Researcher: The target is an excisionase-family DNA binding domain protein from Caldicellulosiruptor acetigenus: MEIINLQKQREKIKRATYNIEEIAKLLGVSYKLASKLVHSKGFPKIQIGRRILVPKDLFWDWLKTNPEIKI

The starting antibody Fv, numbered sequentially along each chain, is: VH: EVQLVQSGAEVKKPGESLKISCKGSGYDFSKHEYGWVRQMPGKGLEWMGFIKPRSDEINYAPSFQGQVTISADKSISTAYLQWSSLKASDTAMYYCARGYSDSSDDYFYSWGQGTLVTVSS VL: DIQMTQSPSSLSASVGDRVTITCRASQSISNFLAWYQQKPGKAPKLLIYAASTLQSGVPSRFSGSGSGTDFTLTISSLQPEDFATYYCQQSYKLPDTFGQGTKVEIK

Computed backbone of the complex, before any changes:
Amino acid sequence: MEIINLQKQREKIKRATYNIEEIAKLLGVSYKLASKLVHSKGFPKIQIGRRILVPKDLFWDWLKTNPEIKI
Amino acid sequence: EVQLVQSGAEVKKPGESLKISCKGSGYDFSKHEYGWVRQMPGKGLEWMGFIKPRSDEINYAPSFQGQVTISADKSISTAYLQWSSLKASDTAMYYCARGYSDSSDDYFYSWGQGTLVTVSS
Amino acid sequence: DIQMTQSPSSLSASVGDRVTITCRASQSISNFLAWYQQKPGKAPKLLIYAASTLQSGVPSRFSGSGSGTDFTLTISSLQPEDFATYYCQQSYKLPDTFGQGTKVEIK
């Protein structure tokens, strides 16, 4: 039961976030450039170990307030 | 079955440099991350750091920051661990380990056979 | 850093025994916990990831449980090939850290 709840939590996070590859596709840029952006100061991200996850709603809000992407 | 092939054992003196390698094959090298793990004689496993070759992201455990260099060459599907000046305390087995880059599953499913490094006067 | 403490550090057991190894994290790591088996002179082998998910090709006598700070690896009926050292690893917060290992020996 406890393990099942944690697996549901991991799937919920996966649906609620973009990974770096998805960010690259959404922005139409190379993976390397997207990674540089996601690691920049002020970019909305969650880091869990080696994973970097970008909350979907925060990404779109960020994009609205950052019409010119500067890295 | 190990798909990571590490360079052979090394016998070195203190102060010498060394670069050991971990070559992957049969898959897209850049879609994976590569970690290095130290095992001192008779001791447990220590995580040293990792590289994501696709982004050139490198992260070191604090105790290894500035002590080693982790790098990769995507053109030959190879990850590296390098010392500029070896110490006797660097005597250990060194494993490379492979995980998926940017996966929701953060584990090392494949390991190299290990490279024994012996540093003695 | 998140410290991982395994218990016991070693144990002696007979073939057929049920073996339980525990791993305690110094803070919650959710289920970002893996178990590895290492035989002498060999590289570690992944047994379990996400605390309870059995890796492909690993015998069903191995199981993992726990979440947060307390985790267990269970071998339901110990086999001769299971005599090895077992390590837990957290991957919740950098740097990744391993437990100190549990050596399972023949009684």

Modeller: All structures and binding effects here are computed estimates, untested by experiment.

Researcher: Take H:Ser103→Phe/L:Ser30→Trp, with H: and L: marking the heavy and light chains and target residues unprefixed. The serines only graze Arg51 and Leu6, respectively. True or false: this boosts predicted affinity.

Modeller: True, it rises sharply, making this variant the reference, our best so far. H:Phe103 nestles against Arg10, Ile13, Ile48, Arg51 and Leu53, with a backbone hydrogen bond to Arg10, while L:Trp30 covers Leu6, Arg10 and Ile48. Some heavy-chain contacts with Arg50 go, but the rings probably bury nonpolar surface that serine cannot reach.

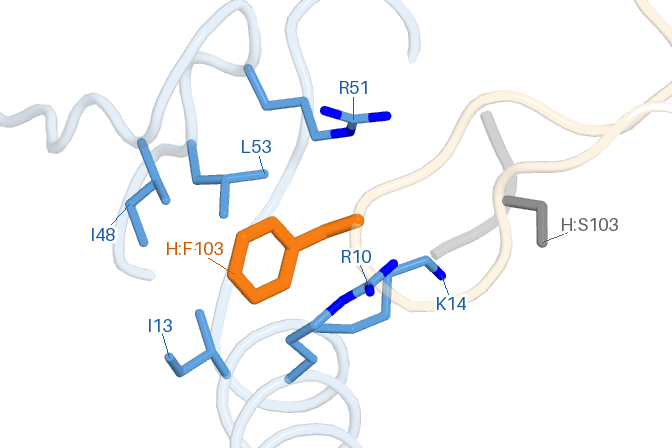
H:Ser103→Phe near Arg10, Ile13, Ile48 and Leu53, with the old binder overlaid on the new pose, the old side chain gray, the new orange and target residues blue. The close-ups each come from a single predicted structure, whose polar contacts are dashed; a bond that most other predictions lack is treated as absent in the text.

Researcher: Should H:His32→Tyr/H:Phe103→Ser/H:Phe108→Leu/L:Trp30→Ser count as gaining binding? It removes both new rings, while H:His32 and H:Phe108 have no steady target contact.

Modeller: No, it loses binding in the model. None of the replacements holds a contact. Some heavy-chain contacts with Arg50 return, but apparently cannot make up for the uncovered nonpolar patch.

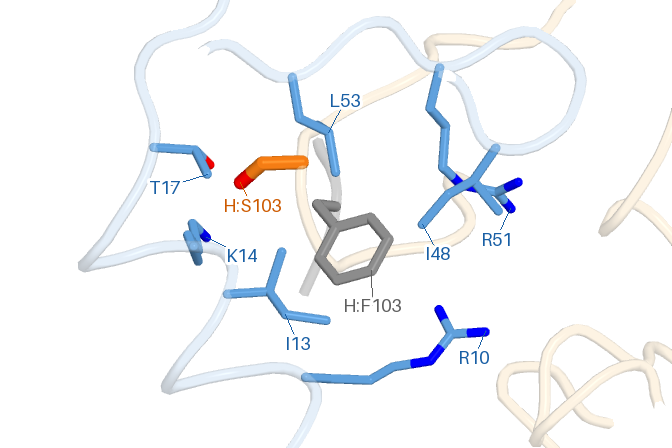
H:Phe103→Ser near Arg10, Ile13, Ile48 and Leu53.

Researcher: H:Asp106 brushes Arg10 and Arg51. L:Tyr92 lies against Ile48 and Gly49, hydrogen-bonding to the Gly49 backbone and, through its own backbone, to that of Arg50. Would ordering H:Asp106→Tyr/L:Tyr92→Phe give me a better binder?

Modeller: No, a worse one is predicted. H:Tyr106 rests against Arg50 and Arg51, and L:Phe92 keeps everything except the Gly49 hydrogen bond. Losing that bond, or an acid near the arginines, may outweigh the added packing.

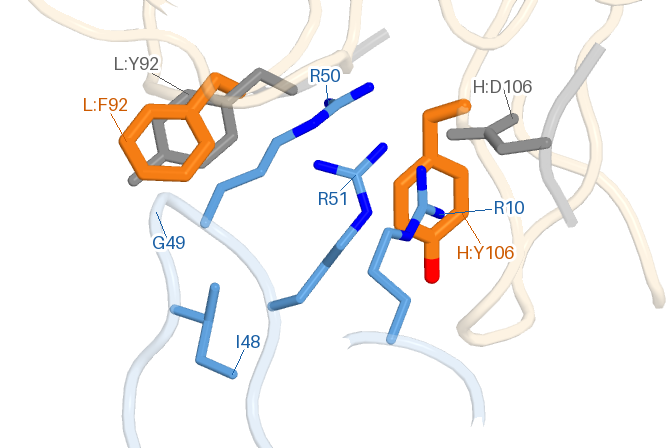
L:Tyr92→Phe/H:Asp106→Tyr with Arg10 and Ile48 through Arg51.

Researcher: L:Phe32 leans on Arg10 and Arg51, and the L:Ser91 backbone hydrogen-bonds to Arg51. Is L:Phe32→Asp/L:Ser91→Trp stronger or weaker than the reference?

Modeller: Weaker, as modelled. L:Asp32 forms salt bridges with both arginines, while L:Trp91 touches Arg51 and bonds to Arg50 through its backbone. Those contacts don't explain the drop, though a ring may suit these arginines better than a charge that must shed water.

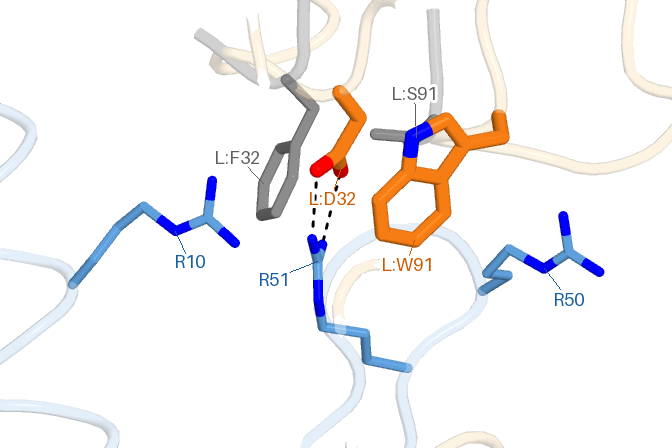
L:Phe32→Asp/L:Ser91→Trp with Arg10, Arg50 and Arg51.

Researcher: H:Phe103→Ser/L:Tyr92→Phe alters the ring on the Ile13 patch and the tyrosine bonded to Gly49. True or false: affinity improves.

Modeller: False; computed affinity falls. H:Ser103 merely skims Arg51, and L:Phe92 again lacks the Gly49 bond. Either loss could matter, and L:Trp30 does not rescue the pair.

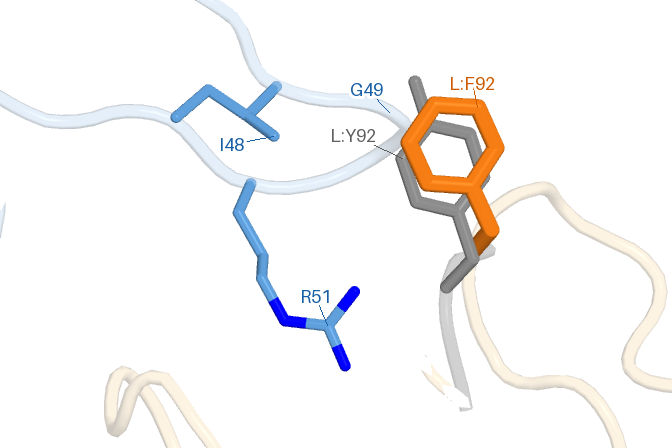
L:Tyr92→Phe beside Ile48, Gly49 and Arg51.

Researcher: Does L:Phe32→Asp/L:Tyr92→Ile gain binding? It replaces the rings facing Arg10 and Arg51, and Ile48 and Gly49.

Modeller: No, the predicted loss is large. No reliable pose emerges, so there are no new contacts to read. Removing both rings plausibly strips away much of the light chain's grip.

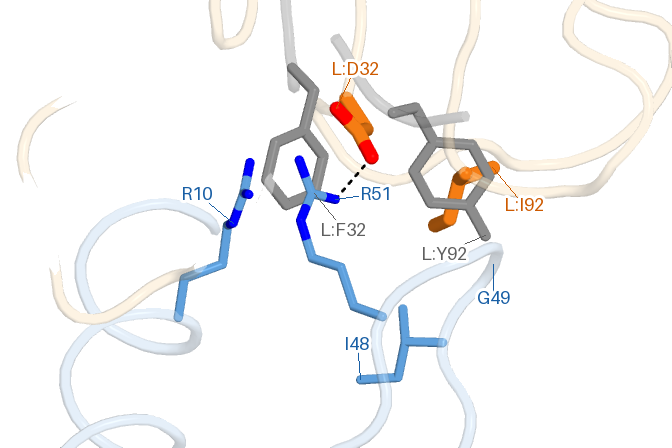
L:Tyr92→Ile/L:Phe32→Asp with Arg10, Ile48, Gly49 and Arg51.

Researcher: H:Ser104 just reaches Arg10 and Lys14, and L:Ala50 just reaches Gln7 and Arg10. Would H:Ser104→Pro/L:Ala50→Leu be a better binder to order?

Modeller: No, it is expected to be worse. H:Pro104 meets Arg10, and L:Leu50 meets Gln7 with a backbone hydrogen bond, but the pose shifts. L:Trp30, L:Asn31 and L:Phe32 all lose their hold on Arg10, suggesting that the added bulk or stiffness displaces better contacts.

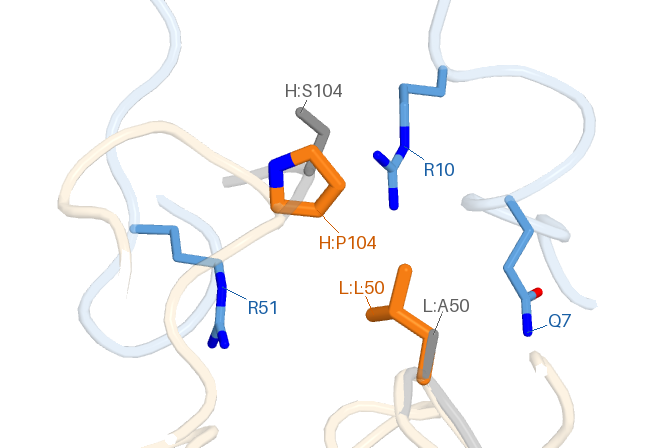
H:Ser104→Pro/L:Ala50→Leu near Gln7 and Arg10, with the old binder overlaid on the new pose.

Researcher: H:Glu33 grazes Arg50, and L:Tyr92 holds the stretch from Ile48 to Arg50. Is H:Glu33→Gln/L:Tyr92→Ser stronger or weaker?

Modeller: Far weaker in the prediction, with the docking left uncertain. Serine is probably too short to replace the tyrosine, although the lost charge near Arg50 may contribute.

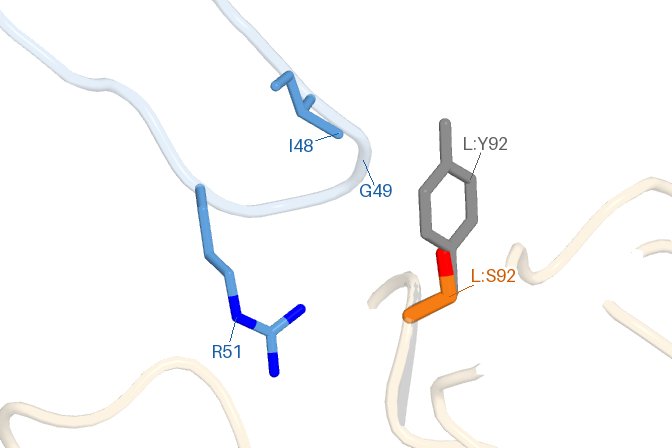
L:Tyr92→Ser near Ile48, Gly49 and Arg51, overlaid on the reference pose.

Researcher: Consider H:Ser104→Arg/H:Asp105→Tyr/L:Ser91→Arg/L:Tyr92→Arg. The heavy-chain pair lightly touch Arg10, and the light-chain pair bond to the backbone or side chains around Gly49 to Arg51. True or false: affinity goes up.

Modeller: False; predicted affinity plunges, and the model cannot place the antibody with confidence. Adding several positive charges and removing an acid likely repels this basic surface, and the L:Tyr92 ring is gone too.

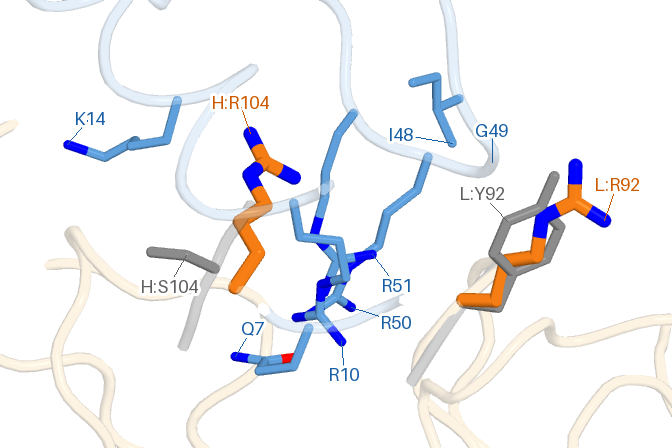
L:Tyr92→Arg/H:Ser104→Arg near Arg10, Lys14, Arg50 and Arg51, overlaid on the reference pose.

Researcher: Is H:Asp102→Tyr/L:Phe32→Glu/L:Tyr92→Trp/L:Lys93→Tyr a gain-of-binding variant? H:Asp102 skims Arg51, L:Phe32 lies on Arg10 and Arg51, and the other two meet Gly49.

Modeller: No, it loses heavily in the model and has no dependable pose. Larger rings might crowd Gly49 while glutamate gives up the L:Phe32 packing, but the swaps cannot be separated.

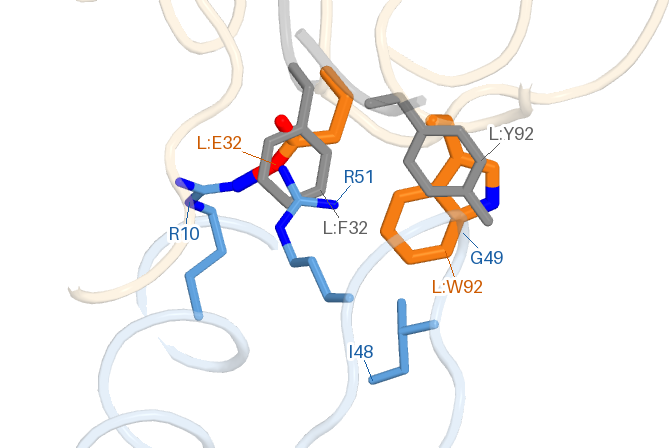
L:Tyr92→Trp/L:Phe32→Glu with Arg10, Ile48, Gly49 and Arg51.

Researcher: Would ordering H:Ser104→Asp/L:Phe32→Ile improve on the reference? The serine sits at the edge of Arg10 and Lys14, the ring against Arg10 and Arg51.

Modeller: No, expect a much worse binder, with no trustworthy placement. Branched isoleucine may be a poor substitute for a flat ring against arginine, and the aspartate could be uncomfortable near the target's Glu11.

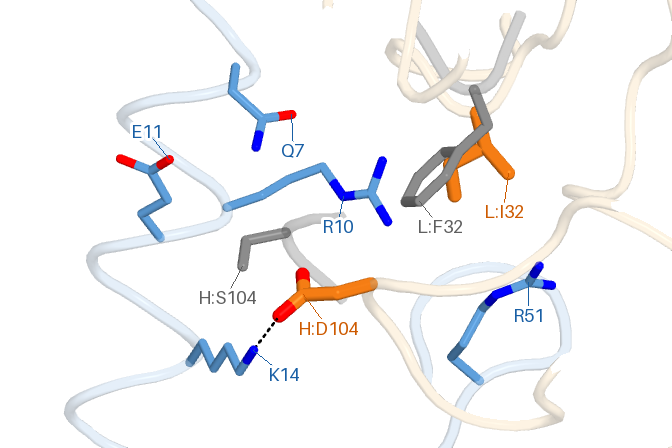
H:Ser104→Asp/L:Phe32→Ile with Arg10, Glu11, Lys14 and Arg51.

Researcher: How does H:Phe103→Trp/L:Trp30→Thr/L:Phe32→Tyr/L:Asp96→Leu compare, stronger or weaker? The three rings surround Arg10, and L:Asp96 forms a salt bridge with Arg50.

Modeller: Much weaker by prediction, and the pose is unresolved. Threonine covers less than tryptophan and leucine cannot pair with Arg50, so the two aromatic exchanges need not be at fault.

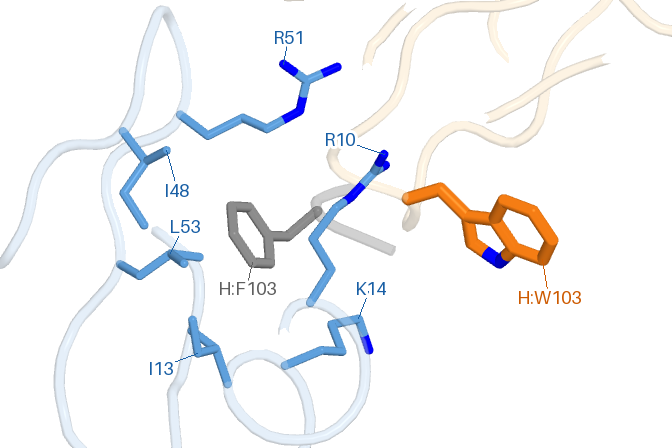
H:Phe103→Trp near Arg10, Ile13, Ile48 and Leu53, overlaid on the reference pose.

Researcher: H:Ser101 brushes Arg50 and Arg51, L:Phe32 meets Arg10 and Arg51, L:Ala50 skims Gln7 and Arg10, and L:Leu94 rests on Arg50. True or false: H:Ser101→Tyr/L:Phe32→Val/L:Ala50→Arg/L:Leu94→Ile raises affinity.

Modeller: False; modelled affinity drops steeply, and no convincing complex forms. Losing the L:Phe32 ring and putting a positive charge near Arg10 are both plausible causes.

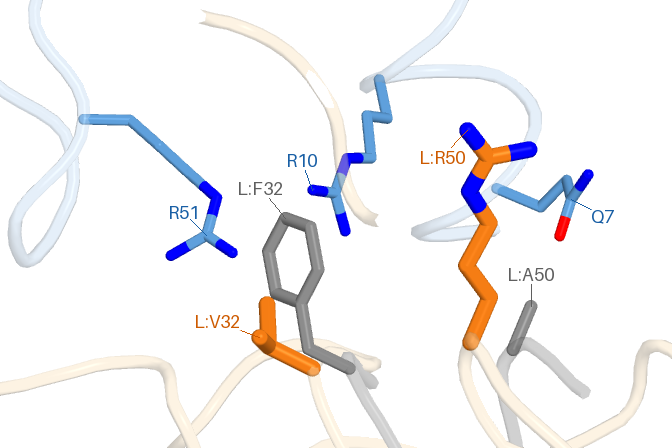
L:Phe32→Val/L:Ala50→Arg with Gln7, Arg10 and Arg51.

Researcher: Should H:Ser101→Asp/L:Ser91→Arg count as a gain? The first serine has only slight contact with Arg50 and Arg51, and the second bonds to Arg51 through its backbone.

Modeller: Yes, it gains predicted binding and becomes the reference. H:Asp101 forms a salt bridge with Arg51, H:Asp102 gains one with Lys14, and L:Trp30 reaches Ile13. L:Arg91 keeps the backbone bond despite its like charge near Arg50 and Arg51. The new acid may offset that repulsion, but neither swap appears alone.

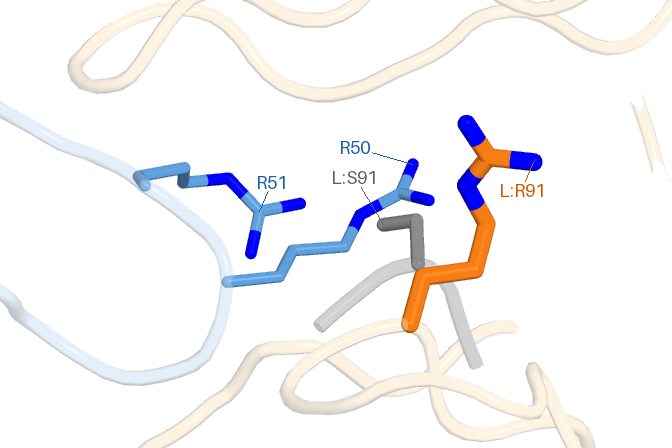
L:Ser91→Arg beside Arg50 and Arg51.

Researcher: In this reference H:Glu33 forms a salt bridge with Arg50, and H:Phe103 still covers the Ile13 patch. Would H:Glu33→Gln/H:Phe103→Asp give me a better binder?

Modeller: No, a worse one, the model suggests. H:Gln33 hardly reaches Arg50. H:Asp103 pairs with Arg50 and contacts Arg51, but abandons Ile13, Ile48 and Leu53, and the salt bridges from H:Asp101 and H:Asp102 vanish. A new charge pair seems poor payment for those losses.

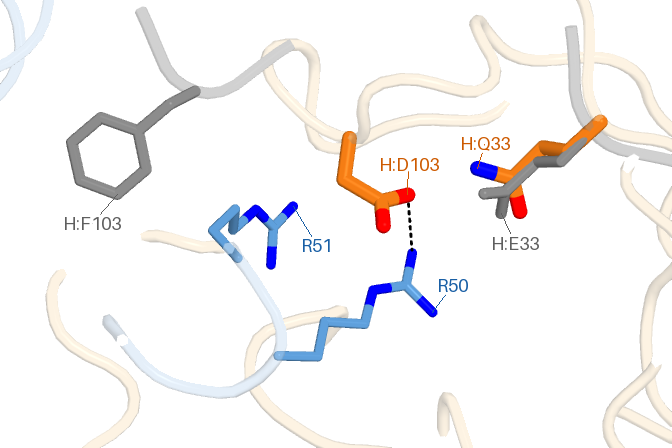
H:Phe103→Asp/H:Glu33→Gln near Arg50 and Arg51, with the old binder overlaid on the new pose.

Researcher: H:His32 has no steady contact, H:Phe50 touches Arg50, H:Ser55 touches Tyr31, and H:Asp56 forms a salt bridge with Lys32. Is H:His32→Tyr/H:Phe50→Trp/H:Ser55→Val/H:Asp56→Ala stronger or weaker?

Modeller: Stronger, as computed, so it becomes the reference. H:Val55 fits against Glu21 and Tyr31, H:Glu57 gains a hydrogen bond to Tyr31, and H:Asp102 and H:Phe103 settle against Lys14. H:Trp50 only grazes Arg50, while H:Tyr32 and H:Ala56 make no lasting contact. Better packing may outweigh the lost salt bridge, though no single swap can take the credit.

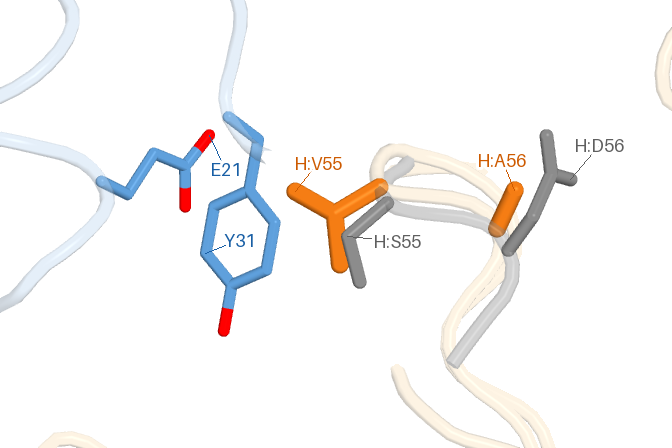
H:Ser55→Val/H:Asp56→Ala near Glu21 and Tyr31, with the old binder overlaid on the new pose.

Researcher: H:Asp102 pairs with Lys14, H:Asp105 brushes Gln7 and Arg10, L:Asn31 touches Leu6 and hydrogen-bonds to Gln7 and Arg10, and L:Arg91 bonds to Arg51 near Arg50. True or false: H:Asp102→Asn/H:Asp105→Ser/L:Asn31→Ala/L:Arg91→Gln boosts affinity.

Modeller: False; predicted affinity falls a long way. H:Asn102 touches Lys14 without a salt bridge, H:Ser105 skims Gln7, L:Ala31 keeps only Leu6, and L:Trp30 slips off Arg10 and Ile13. L:Gln91 retains the backbone bond without the repulsion, but that relief apparently cannot cover the losses along the helix.

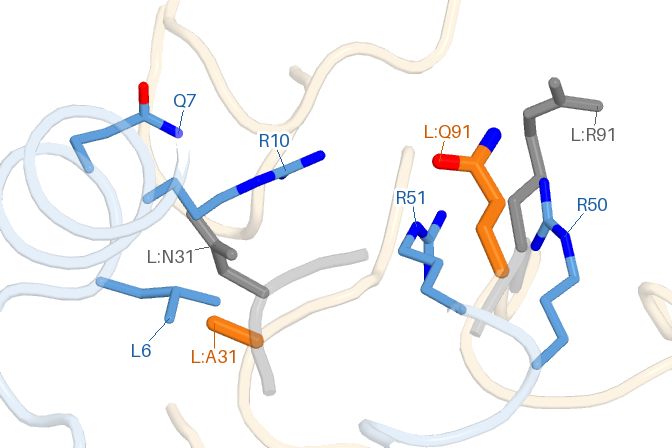
L:Asn31→Ala/L:Arg91→Gln with Leu6, Gln7, Arg10, Arg50 and Arg51.

Researcher: Which design comes out best overall?

Modeller: The one carrying H:His32→Tyr/H:Phe50→Trp/H:Ser55→Val/H:Asp56→Ala/H:Ser101→Asp/H:Ser103→Phe/L:Ser30→Trp/L:Ser91→Arg. It has a confidently modelled interface and is predicted to bind far better than the start.

Its sequence is: VH: EVQLVQSGAEVKKPGESLKISCKGSGYDFSKYEYGWVRQMPGKGLEWMGWIKPRVAEINYAPSFQGQVTISADKSISTAYLQWSSLKASDTAMYYCARGYDDFSDDYFYSWGQGTLVTVSS VL: DIQMTQSPSSLSASVGDRVTITCRASQSIWNFLAWYQQKPGKAPKLLIYAASTLQSGVPSRFSGSGSGTDFTLTISSLQPEDFATYYCQQRYKLPDTFGQGTKVEIK

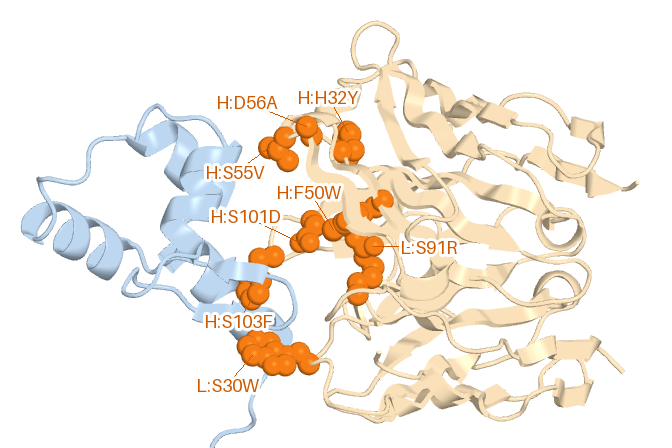
The final complex, target pale blue and binder pale orange, with side chains that differ from the start as orange spheres.

Researcher: What does this target want from a binder?

Modeller: The predictions favor aromatic cover where the helix bearing Leu6, Arg10 and Ile13 meets the strand residues Ile48, Arg51 and Leu53. H:Phe103 and L:Trp30 supply it, with L:Phe32 against the arginines and L:Tyr92 offering a ring and hydroxyl to the Gly49 loop.

Around those rings, they favor acids facing basic residues: H:Asp101 at Arg50 and Arg51, H:Asp102 at Lys14, H:Asp106 at Arg10 and Arg51, and L:Asp96 at Arg50. L:Asn31 provides hydrogen bonds to Gln7 and Arg10, while H:Arg54, H:Val55 and H:Glu57 hold the Glu21 and Tyr31 edge.

They disfavor trading the central rings for small or charged side chains, crowding Arg10, and clustering positive charges, although L:Arg91 is tolerated alongside a new acid. Every variant replacing L:Phe32 or L:Tyr92 fares worse, but always with other swaps present, so these preferences remain inferences from combinations.